# Editing a nanobody against a methyltransferase

The target is methylated-DNA--protein-cysteine methyltransferase from Bacillota, possibly a single domain of it.

Target sequence: MQQEWIDLVLAIVAEVPKGKVASYSQVARLAGYPRYARQVGWVLRRAESFGQFPCHRIVHADGRLVEGWQEQRALLEEEGVRFRLTDRVDMAYYQWKEGNR

Starting nanobody, numbered sequentially along the chain: QVQLVESGGGLVQPGGSLRLSCAASGFTSSKLLDAWFRQAPGKEREGVSWLSTSDGKTTYVDSVKDRFTISRHNANNTVYLQMNMLKPEDTAIYYCAALAGSYPGGVRRLKLYWGQGTQVTVSS

Predicted structure:
Amino acid sequence: MQQEWIDLVLAIVAEVPKGKVASYSQVARLAGYPRYARQVGWVLRRAESFGQFPCHRIVHADGRLVEGWQEQRALLEEEGVRFRLTDRVDMAYYQWKEGNR
Amino acid sequence: QVQLVESGGGLVQPGGSLRLSCAASGFTSSKLLDAWFRQAPGKEREGVSWLSTSDGKTTYVDSVKDRFTISRHNANNTVYLQMNMLKPEDTAIYYCAALAGSYPGGVRRLKLYWGQGTQVTVSS
């Protein structure tokens, strides 16, 4: 992956406000490669070690959290994000819309 | 203060051409890339094209390849999007963007700046 694309992905993720979420596919689309949601995931796994990017705000398009990341739900709940009974973020209310301005 | 201002949008017939401009001011740090995004009615915003500052490489989404060209004129701090062979599906608000970055102490400090958008309408 080109370094500029990686930095664009990270900058987009940093735009997601507290109390909102974005999907991997949403980030990929904003970064110009709408089919590259998996590659967004690879970028975010490398970024987590620094703690400077709000990677916990990135979820699957259907609101599912990252499998095996036990703290992700609590981080989102602290920010006011609510979940449906199936452990999915209520995307109708919490999906970030400012990038769609 | 960084500002990006788009111009050049308008109404055009299918097959026509438009040239969008993005005038930049207020940058005090290095730009990493310039980009164009668009948002069609009822759709999410998507990337269209970007231009790397370091090597000048251009990239385009498949739907605009060979029709759109991104370029930069450094003397006036302006980025252009030449749009040829326009189709009704190109109808959208077009936003320019610039990614600025620095790495103080090995920590990425990135900022994505946006313009306010210019409307492009392609209708028969």
């Amino acid at each position: 992956m080109q370094q500029e694309w990686i930095d664009l992905v990270l900058a987009i993720v940093a735009e997601v406000p507290k109390g909102k979420v974005a999907s991997y596919s949403q980030v990929a689309r904003l970064a110009g490669y709408p089919r590259y949601a998996r590659q967004v995931g690879w970028v975010l796994r490398r970024a987590e070690s620094f703690g400077q990017f709000p990677c916990h705000r990135i979820v699957h398009a259907d609101g599912r959290l990252v499998e095996g990341w036990q703290e992700q739900r609590a981080l989102l709940e602290e920010e006011g994000v609510r979940f449906r009974l199936t452990d999915r973020v209520d995307m109708a209310y919490y999906q970030w819309k400012e990038g769609n301005r | 203060q960084v500002q990006l201002v788009e111009s050049g949008g308008g109404l055009v017939q299918p097959g026509g051409s438009l040239r969008l401009s993005c005038a930049a001011s207020g940058f005090t740090s290095s730009k990493l890339l310039d980009a164009w995004f668009r948002q069609a009615p009822g759709k999410e915003r998507e990337g269209v094209s970007w231009l790397s500052t370091s090597d000048g490489k251009t990239t385009y989404v498949d739907s605009v390849k060979d029709r759109f060209t991104i370029s930069r004129h450094n003397a006036n701090n302006t980025v252009y999007l030449q749009m040829n062979m326009l189709k009704p599906e190109d109808t959208a608000i077009y936003y320019c963007a610039a990614l600025a970055g620095s790495y103080p102490g090995g920590v990425r400090r990135l900022k994505l700046y946006w313009g306010q958008g210019t409307q492009v309408t392609v209708s028969s």

All structures and outcomes here are computed predictions, and none has been checked by experiment.

Candidate 1. V107S+L110A+L112G changes the binder's CDR3. Val107 has no lasting contact, Leu110 rests against target Asp7, Leu10 and Phe53, and Leu112 against target Leu8. Predicted affinity: a large decline from the incumbent, the best design so far, which here is the starting nanobody. No reliable binding pose emerges. Trimming both leucines probably removes needed hydrophobic surface, though the edits cannot be judged separately.

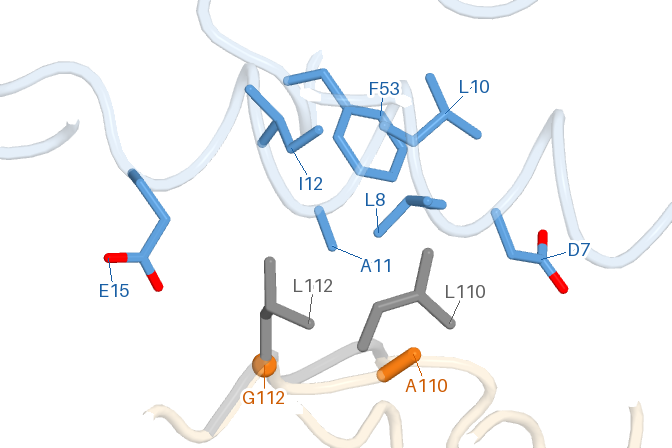
L110A+L112G, overlaid on the incumbent's pose near target Asp7, Leu8, Leu10 and Phe53, with old side chains gray, new ones orange and target residues blue. In every panel, a dashed line is a polar contact in that particular model; the text follows the consensus of the predictions, so the two can differ.

Candidate 2. L33I+S52R+R108S touches all three CDRs. Binder Leu33 contacts target Glu4, Ser52 hydrogen-bonds to it, and Arg108 forms a salt bridge with target Asp7 while lying against Phe53. In silico, these edits should lower affinity sharply. The binder cannot be placed with confidence. Losing the salt bridge or crowding position 52 could be responsible.

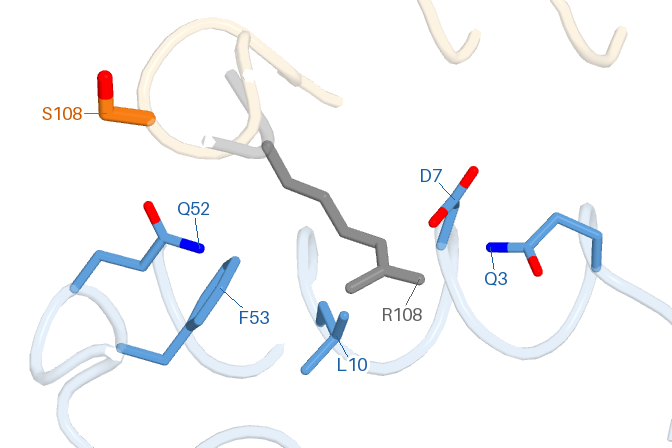
R108S, overlaid on the incumbent's pose near target Asp7 and Phe53.

Candidate 3. Y103W+L110I+L112H alters CDR3, where Tyr103 hydrogen-bonds to target Asp7 and the two leucines cover target Asp7, Leu8, Leu10 and Phe53. With these edits, predicted binding comes out far weaker than the incumbent's. The pose is uncertain. Tryptophan lacks tyrosine's hydroxyl, isoleucine branches closer to the backbone, and histidine is more polar than leucine, so any of them might disturb the fit.

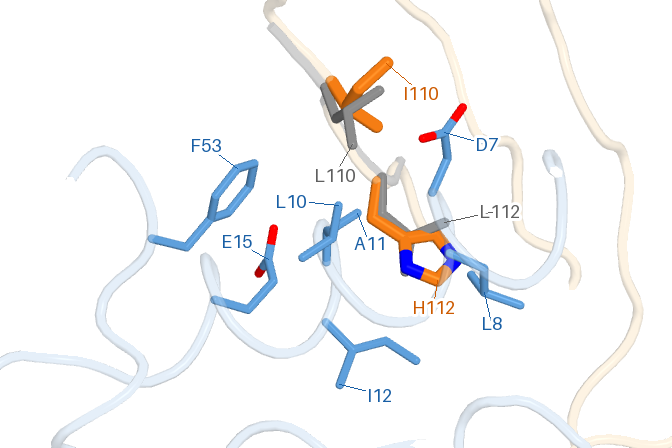
L110I+L112H, overlaid on the incumbent's pose near target Asp7, Leu8, Leu10 and Phe53.

Candidate 4. L33Y+S52D replaces two binder residues that meet target Glu4, one in CDR1 and one in CDR2. When the pair is modeled, the complex is strongly destabilized. No convincing arrangement is found. Aspartate would put a negative charge beside the glutamate, and tyrosine may be too bulky.

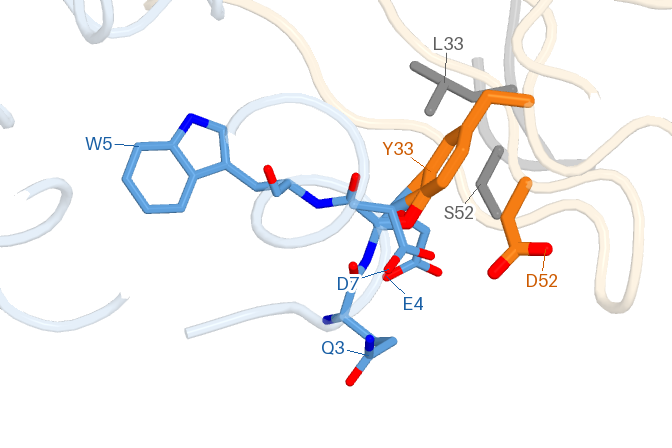
L33Y+S52D beside target Glu4, Trp5 and Asp7.

Candidate 5. T59F changes a CDR2 threonine that leans on Tyr33 in a target loop. After this edit, the binder is predicted to hold the target more tightly than the incumbent does. Phe59 keeps that contact and also reaches target Gly32. A broad ring probably covers this loop better than a short threonine can. This candidate becomes the incumbent.

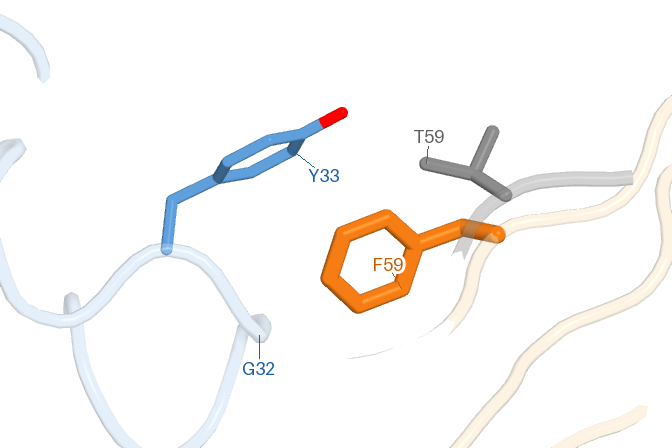
T59F beside target Gly32 and Tyr33.

Candidate 6. L33Y+R108P+L110V edits CDR1 and CDR3. Binder Leu33 meets target Glu4, and Leu110 meets target Asp7, Leu10 and Phe53. Binder Arg108 pairs with target Asp7, and also touches Phe50 and hydrogen-bonds to its backbone. The expectation is that these edits greatly weaken binding. The model settles on no dependable pose. Proline has neither a charge nor a backbone NH and restricts the loop, a plausible cause among three.

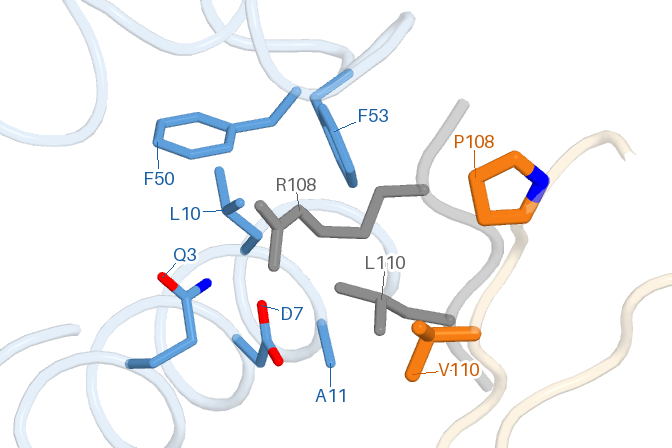
R108P+L110V, overlaid on the incumbent's pose near target Asp7, Leu10, Phe50 and Phe53.

Candidate 7. L33I+F59H+G101E spans the three CDRs. Binder Leu33 touches target Glu4, Phe59 covers target Gly32 and Tyr33, and Gly101 has no regular partner. Predicted affinity: an improvement over the incumbent. Ile33 still meets target Glu4, His59 hydrogen-bonds to target Tyr33, and Glu101 makes no lasting contact. Binder Val61 gains target Pro34, while Tyr103 loses its bond to target Asp7 and Arg108 leaves target Phe50. A ring that can hydrogen-bond may suit position 59, but no edit is isolated. All three carry forward.

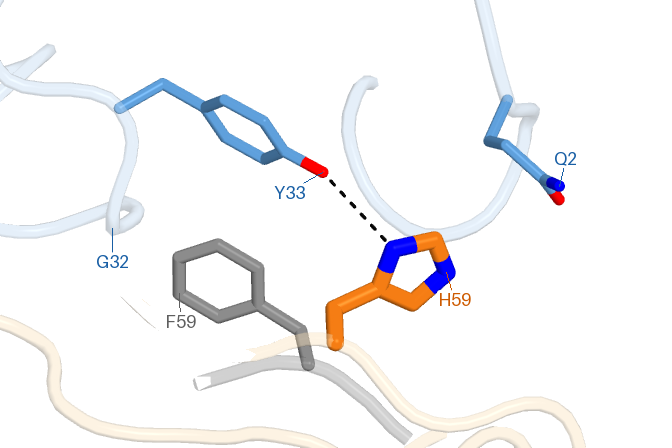
F59H beside target Gly32 and Tyr33.

Candidate 8. L112F enlarges the CDR3 leucine that sits against target Leu8. In silico, it should lower affinity substantially. Phe112 touches target Leu8, Ala11, Ile12 and Glu15, while binder Leu99 shifts from target Leu8 to Ala11. The ring may displace its neighbor along the target helix, so touching more residues need not mean fitting better.

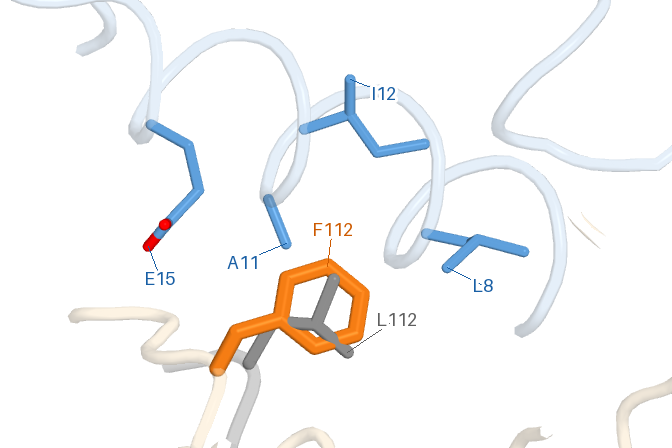
L112F beside target Leu8, Ala11, Ile12 and Glu15.

Candidate 9. I33L+S54G+L112F changes binder Ile33, which touches target Glu4, Ser54, which hydrogen-bonds to it, and Leu112, which meets target Leu8. With these edits, modeled binding comes out much weaker than the incumbent's. Leu33 only grazes target Glu4, Gly54 loses the bond, and Phe112 again spreads along the helix as binder Leu99 leaves target Leu8. Given candidate 8, the phenylalanine alone could account for the decline.

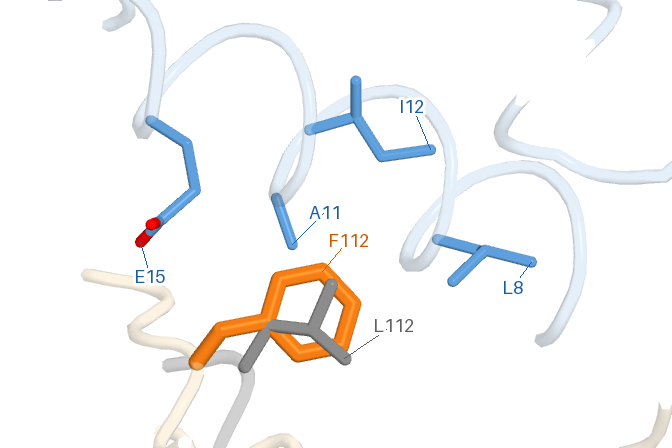
L112F, here within a triple edit, beside target Leu8, Ala11, Ile12 and Glu15.

Candidate 10. S54D+L99N+L112I replaces binder Ser54, hydrogen-bonded to target Glu4, and two CDR3 leucines. Both touch target Leu8, and Leu99 also touches Asp7. When the set is modeled, the complex is severely destabilized. Its geometry cannot be trusted. Aspartate may repel target Glu4, and asparagine brings a polar group to a hydrophobic contact.

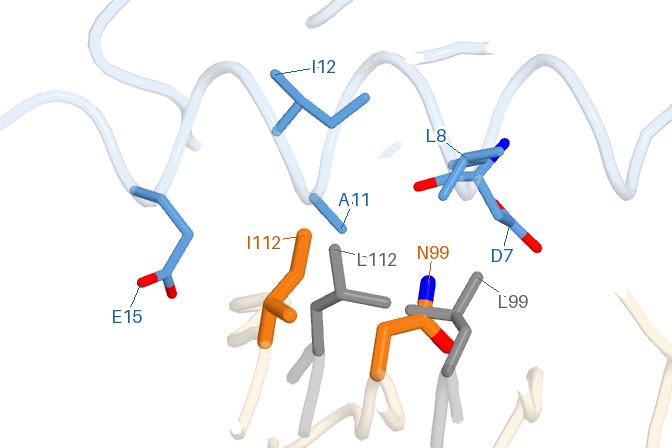
L99N+L112I beside target Asp7, Leu8 and Ala11.

Candidate 11. H59T+R109Y exchanges binder His59, hydrogen-bonded to target Tyr33, and CDR3 Arg109, which has no consistent contact. After these edits, the binder is expected to hold the target far more loosely than the incumbent does. Thr59 touches the tyrosine without bonding to it, and Tyr109 finds no partner. Binder Trp50 gains target Ala31 and Gly32, but Leu32 loses target Asp7 and Leu99 loses target Leu8. Removing the ring probably contributes, although Arg109 could matter indirectly.

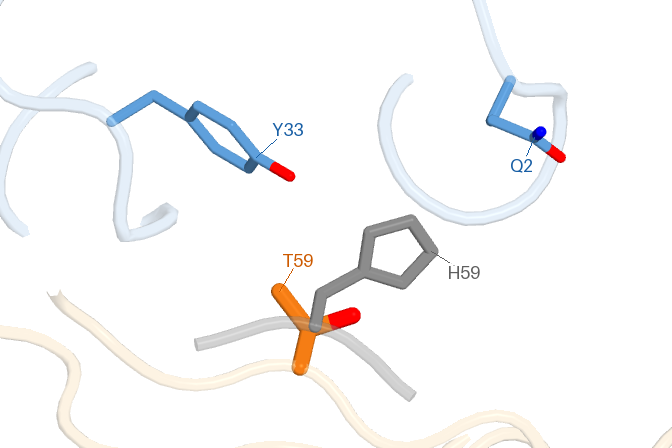
H59T beside target Gln2 and Tyr33.

Candidate 12. S52D+L99Y changes binder Ser52, which touches and hydrogen-bonds to target Glu4, and Leu99, which lies against target Asp7 and Leu8. The prediction is that the pair weakens binding considerably. No credible pose results. As in candidate 4, aspartate may repel the glutamate, and tyrosine could also overfill the leucine's space.

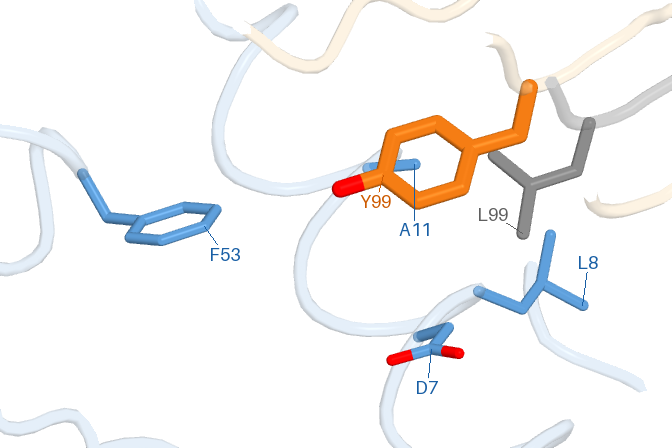
L99Y beside target Asp7, Leu8, Ala11 and Phe53.

Candidate 13. H59N alone replaces the CDR2 histidine that hydrogen-bonds to target Tyr33. Predicted affinity: a decline from the incumbent. Asn59 keeps the hydrogen bond, while binder Leu110 gains target Leu10 and Leu112 loses target Leu8. The bond by itself thus seems insufficient. Together with phenylalanine's advantage over threonine, this suggests that the ring matters.

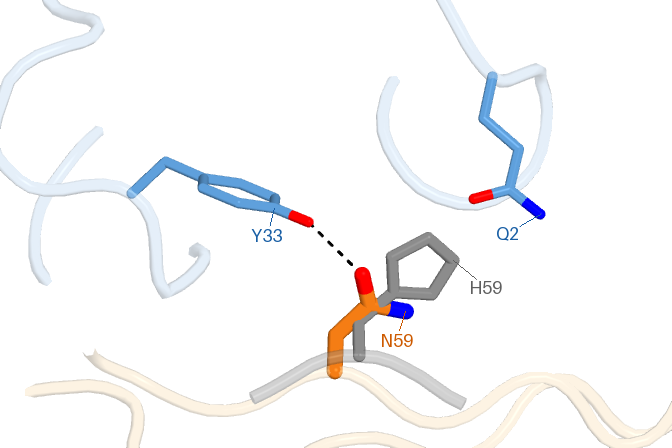
H59N beside target Gln2 and Tyr33.

Candidate 14. L32R+W50Y+H59L edits CDR1 and CDR2. Binder Leu32 touches target Asp7, Trp50 spans target Glu4, Trp5 and Leu8, and His59 bonds to target Tyr33. In silico, the combination should cut affinity steeply. Arg32 forms no lasting contact despite the nearby acid, Tyr50 retains only target Leu8, and Leu59 touches target Tyr33 without a hydrogen bond. Binder Trp114 also loses its bond to target Glu15. Several losses probably add up.

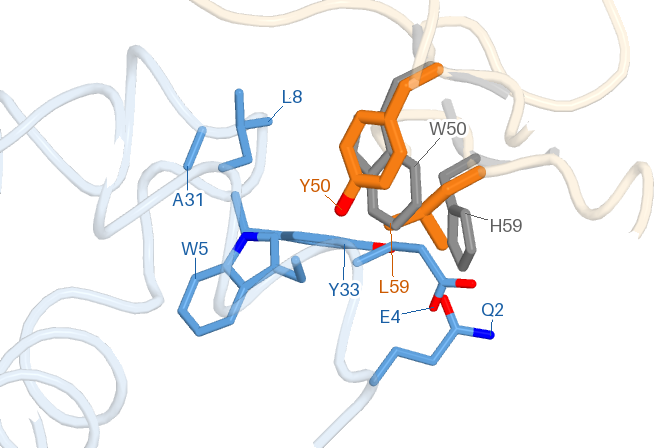
W50Y+H59L beside target Glu4, Trp5, Leu8 and Tyr33.

Candidate 15. I33R puts a positive charge in CDR1, where isoleucine touches target Glu4. With this edit, computed binding comes out far weaker than the incumbent's. Arg33 touches the glutamate and hydrogen-bonds to its backbone but forms no salt bridge. Binder Lys111 gains a salt bridge to target Glu15, yet Trp114 loses its bond there, Ser52 packs less against target Glu4, and Leu99 leaves target Leu8. The long side chain seems to unsettle the interface without pairing its charge.

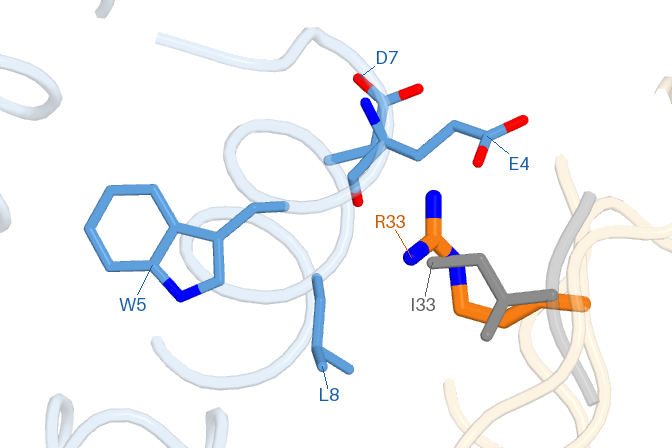
I33R beside target Glu4, Trp5, Asp7 and Leu8.

Candidate 16. L32Y+S52M+R108N replaces binder Leu32, which touches target Asp7, Ser52, bonded to target Glu4, and Arg108, salt-bridged to target Asp7. When these edits are modeled, the complex is greatly destabilized. The binder's position is left unresolved. Asparagine cannot supply the positive charge, and the two larger residues may crowd the helix.

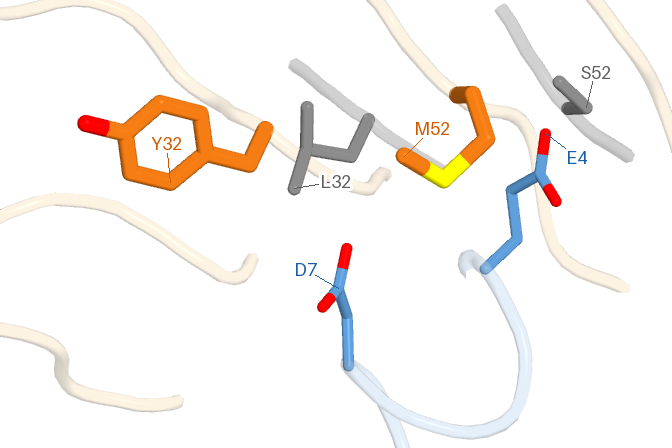
L32Y+S52M beside target Glu4 and Asp7.

Candidate 17. L112Y changes only the CDR3 leucine against target Leu8. After this edit, the binder is predicted to grip much more loosely than the incumbent does. No trustworthy pose is obtained. As with phenylalanine, a rigid ring seems to fit poorly here, and the hydroxyl adds length and polarity.

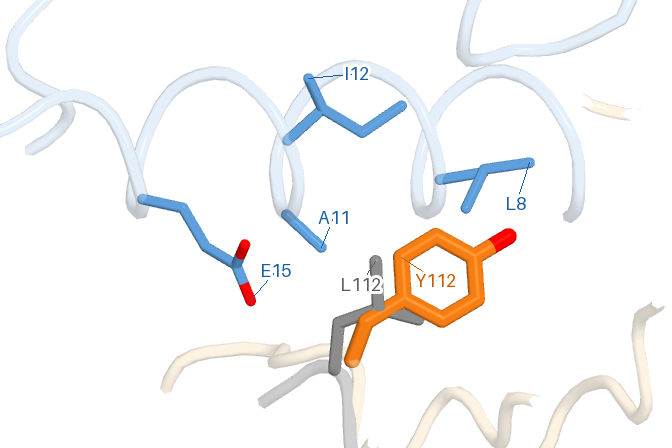
L112Y, overlaid on the incumbent's pose near target Leu8, Ala11, Ile12 and Glu15.

Candidate 18. S52A+A100L changes CDR2 Ser52, which touches and hydrogen-bonds to target Glu4, and CDR3 Ala100, which has no regular contact. The expectation is that the pair strengthens binding. Ala52 stays against the glutamate without the bond, and Leu100 makes no lasting contact with the target. The contacts do not explain the gain, though the serine's bond appears dispensable. Both edits pass into the new incumbent.

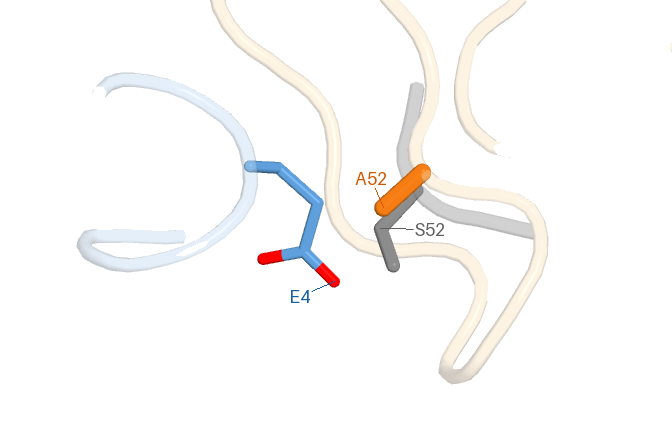
S52A beside target Glu4.

Candidate 19. L112R replaces a CDR3 leucine that now touches target Leu8, Ala11 and Glu15. Predicted affinity: a large decline from the incumbent. Arg112 forms a salt bridge with target Glu15 and touches Ile12, but gives up Leu8 and Ala11. In the binder's framework, Phe37 and Arg45 lose target Leu30, and Glu46 loses target Arg29. The new charge pair apparently cannot repay the lost packing.

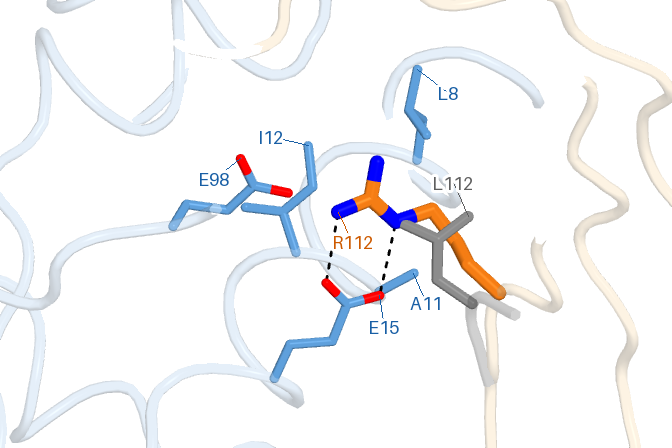
L112R beside target Leu8, Ala11, Ile12 and Glu15.

Candidate 18 is the best design overall, with a confidently modeled interface and far stronger predicted binding than the start. It carries L33I+S52A+T59H+A100L+G101E.

Final sequence: QVQLVESGGGLVQPGGSLRLSCAASGFTSSKLIDAWFRQAPGKEREGVSWLATSDGKTHYVDSVKDRFTISRHNANNTVYLQMNMLKPEDTAIYYCAALLESYPGGVRRLKLYWGQGTQVTVSS

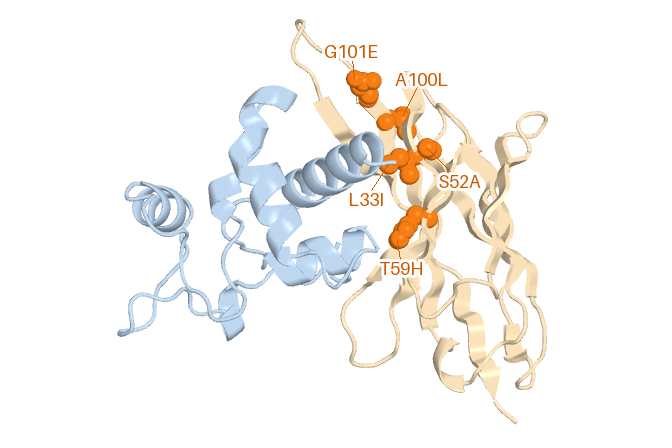
The final complex, with the target pale blue, the binder pale orange and side chains that differ from the start as orange spheres.

Along the target helix from Glu4 to Glu15, the predictions favor well-fitted hydrophobic side chains. Binder Leu112 has the clearest support, since phenylalanine, tyrosine and arginine each fare far worse on their own. Binder Leu32, Leu99 and Leu110 cover the region around target Asp7, while Trp50 spans target Glu4, Trp5, Leu8 and Tyr33. These look worth keeping, though they were changed only alongside other edits.

Around target Glu4, the predictions favor compact, uncharged residues: binder Ile33, a small residue at 52, and Ser54 as a hydrogen-bond donor. Polar contacts elsewhere include binder Arg108 with target Asp7, and binder Lys111 and Trp114 with target Glu15.

At the target's Gly32 and Tyr33 loop, they favor a ring at binder position 59, with histidine offering both packing and hydrogen bonds. The framework completes the interface, with binder Phe37 and Glu44 through Gly47 against target Arg29 and Leu30, and binder Val61 on target Pro34.

The predictions argue against aromatic rings at binder position 112, against arginine at 33 or 112 despite nearby target acids, and, less certainly, against aspartate at 52 or 54. An added contact seems to help only if the surrounding packing survives.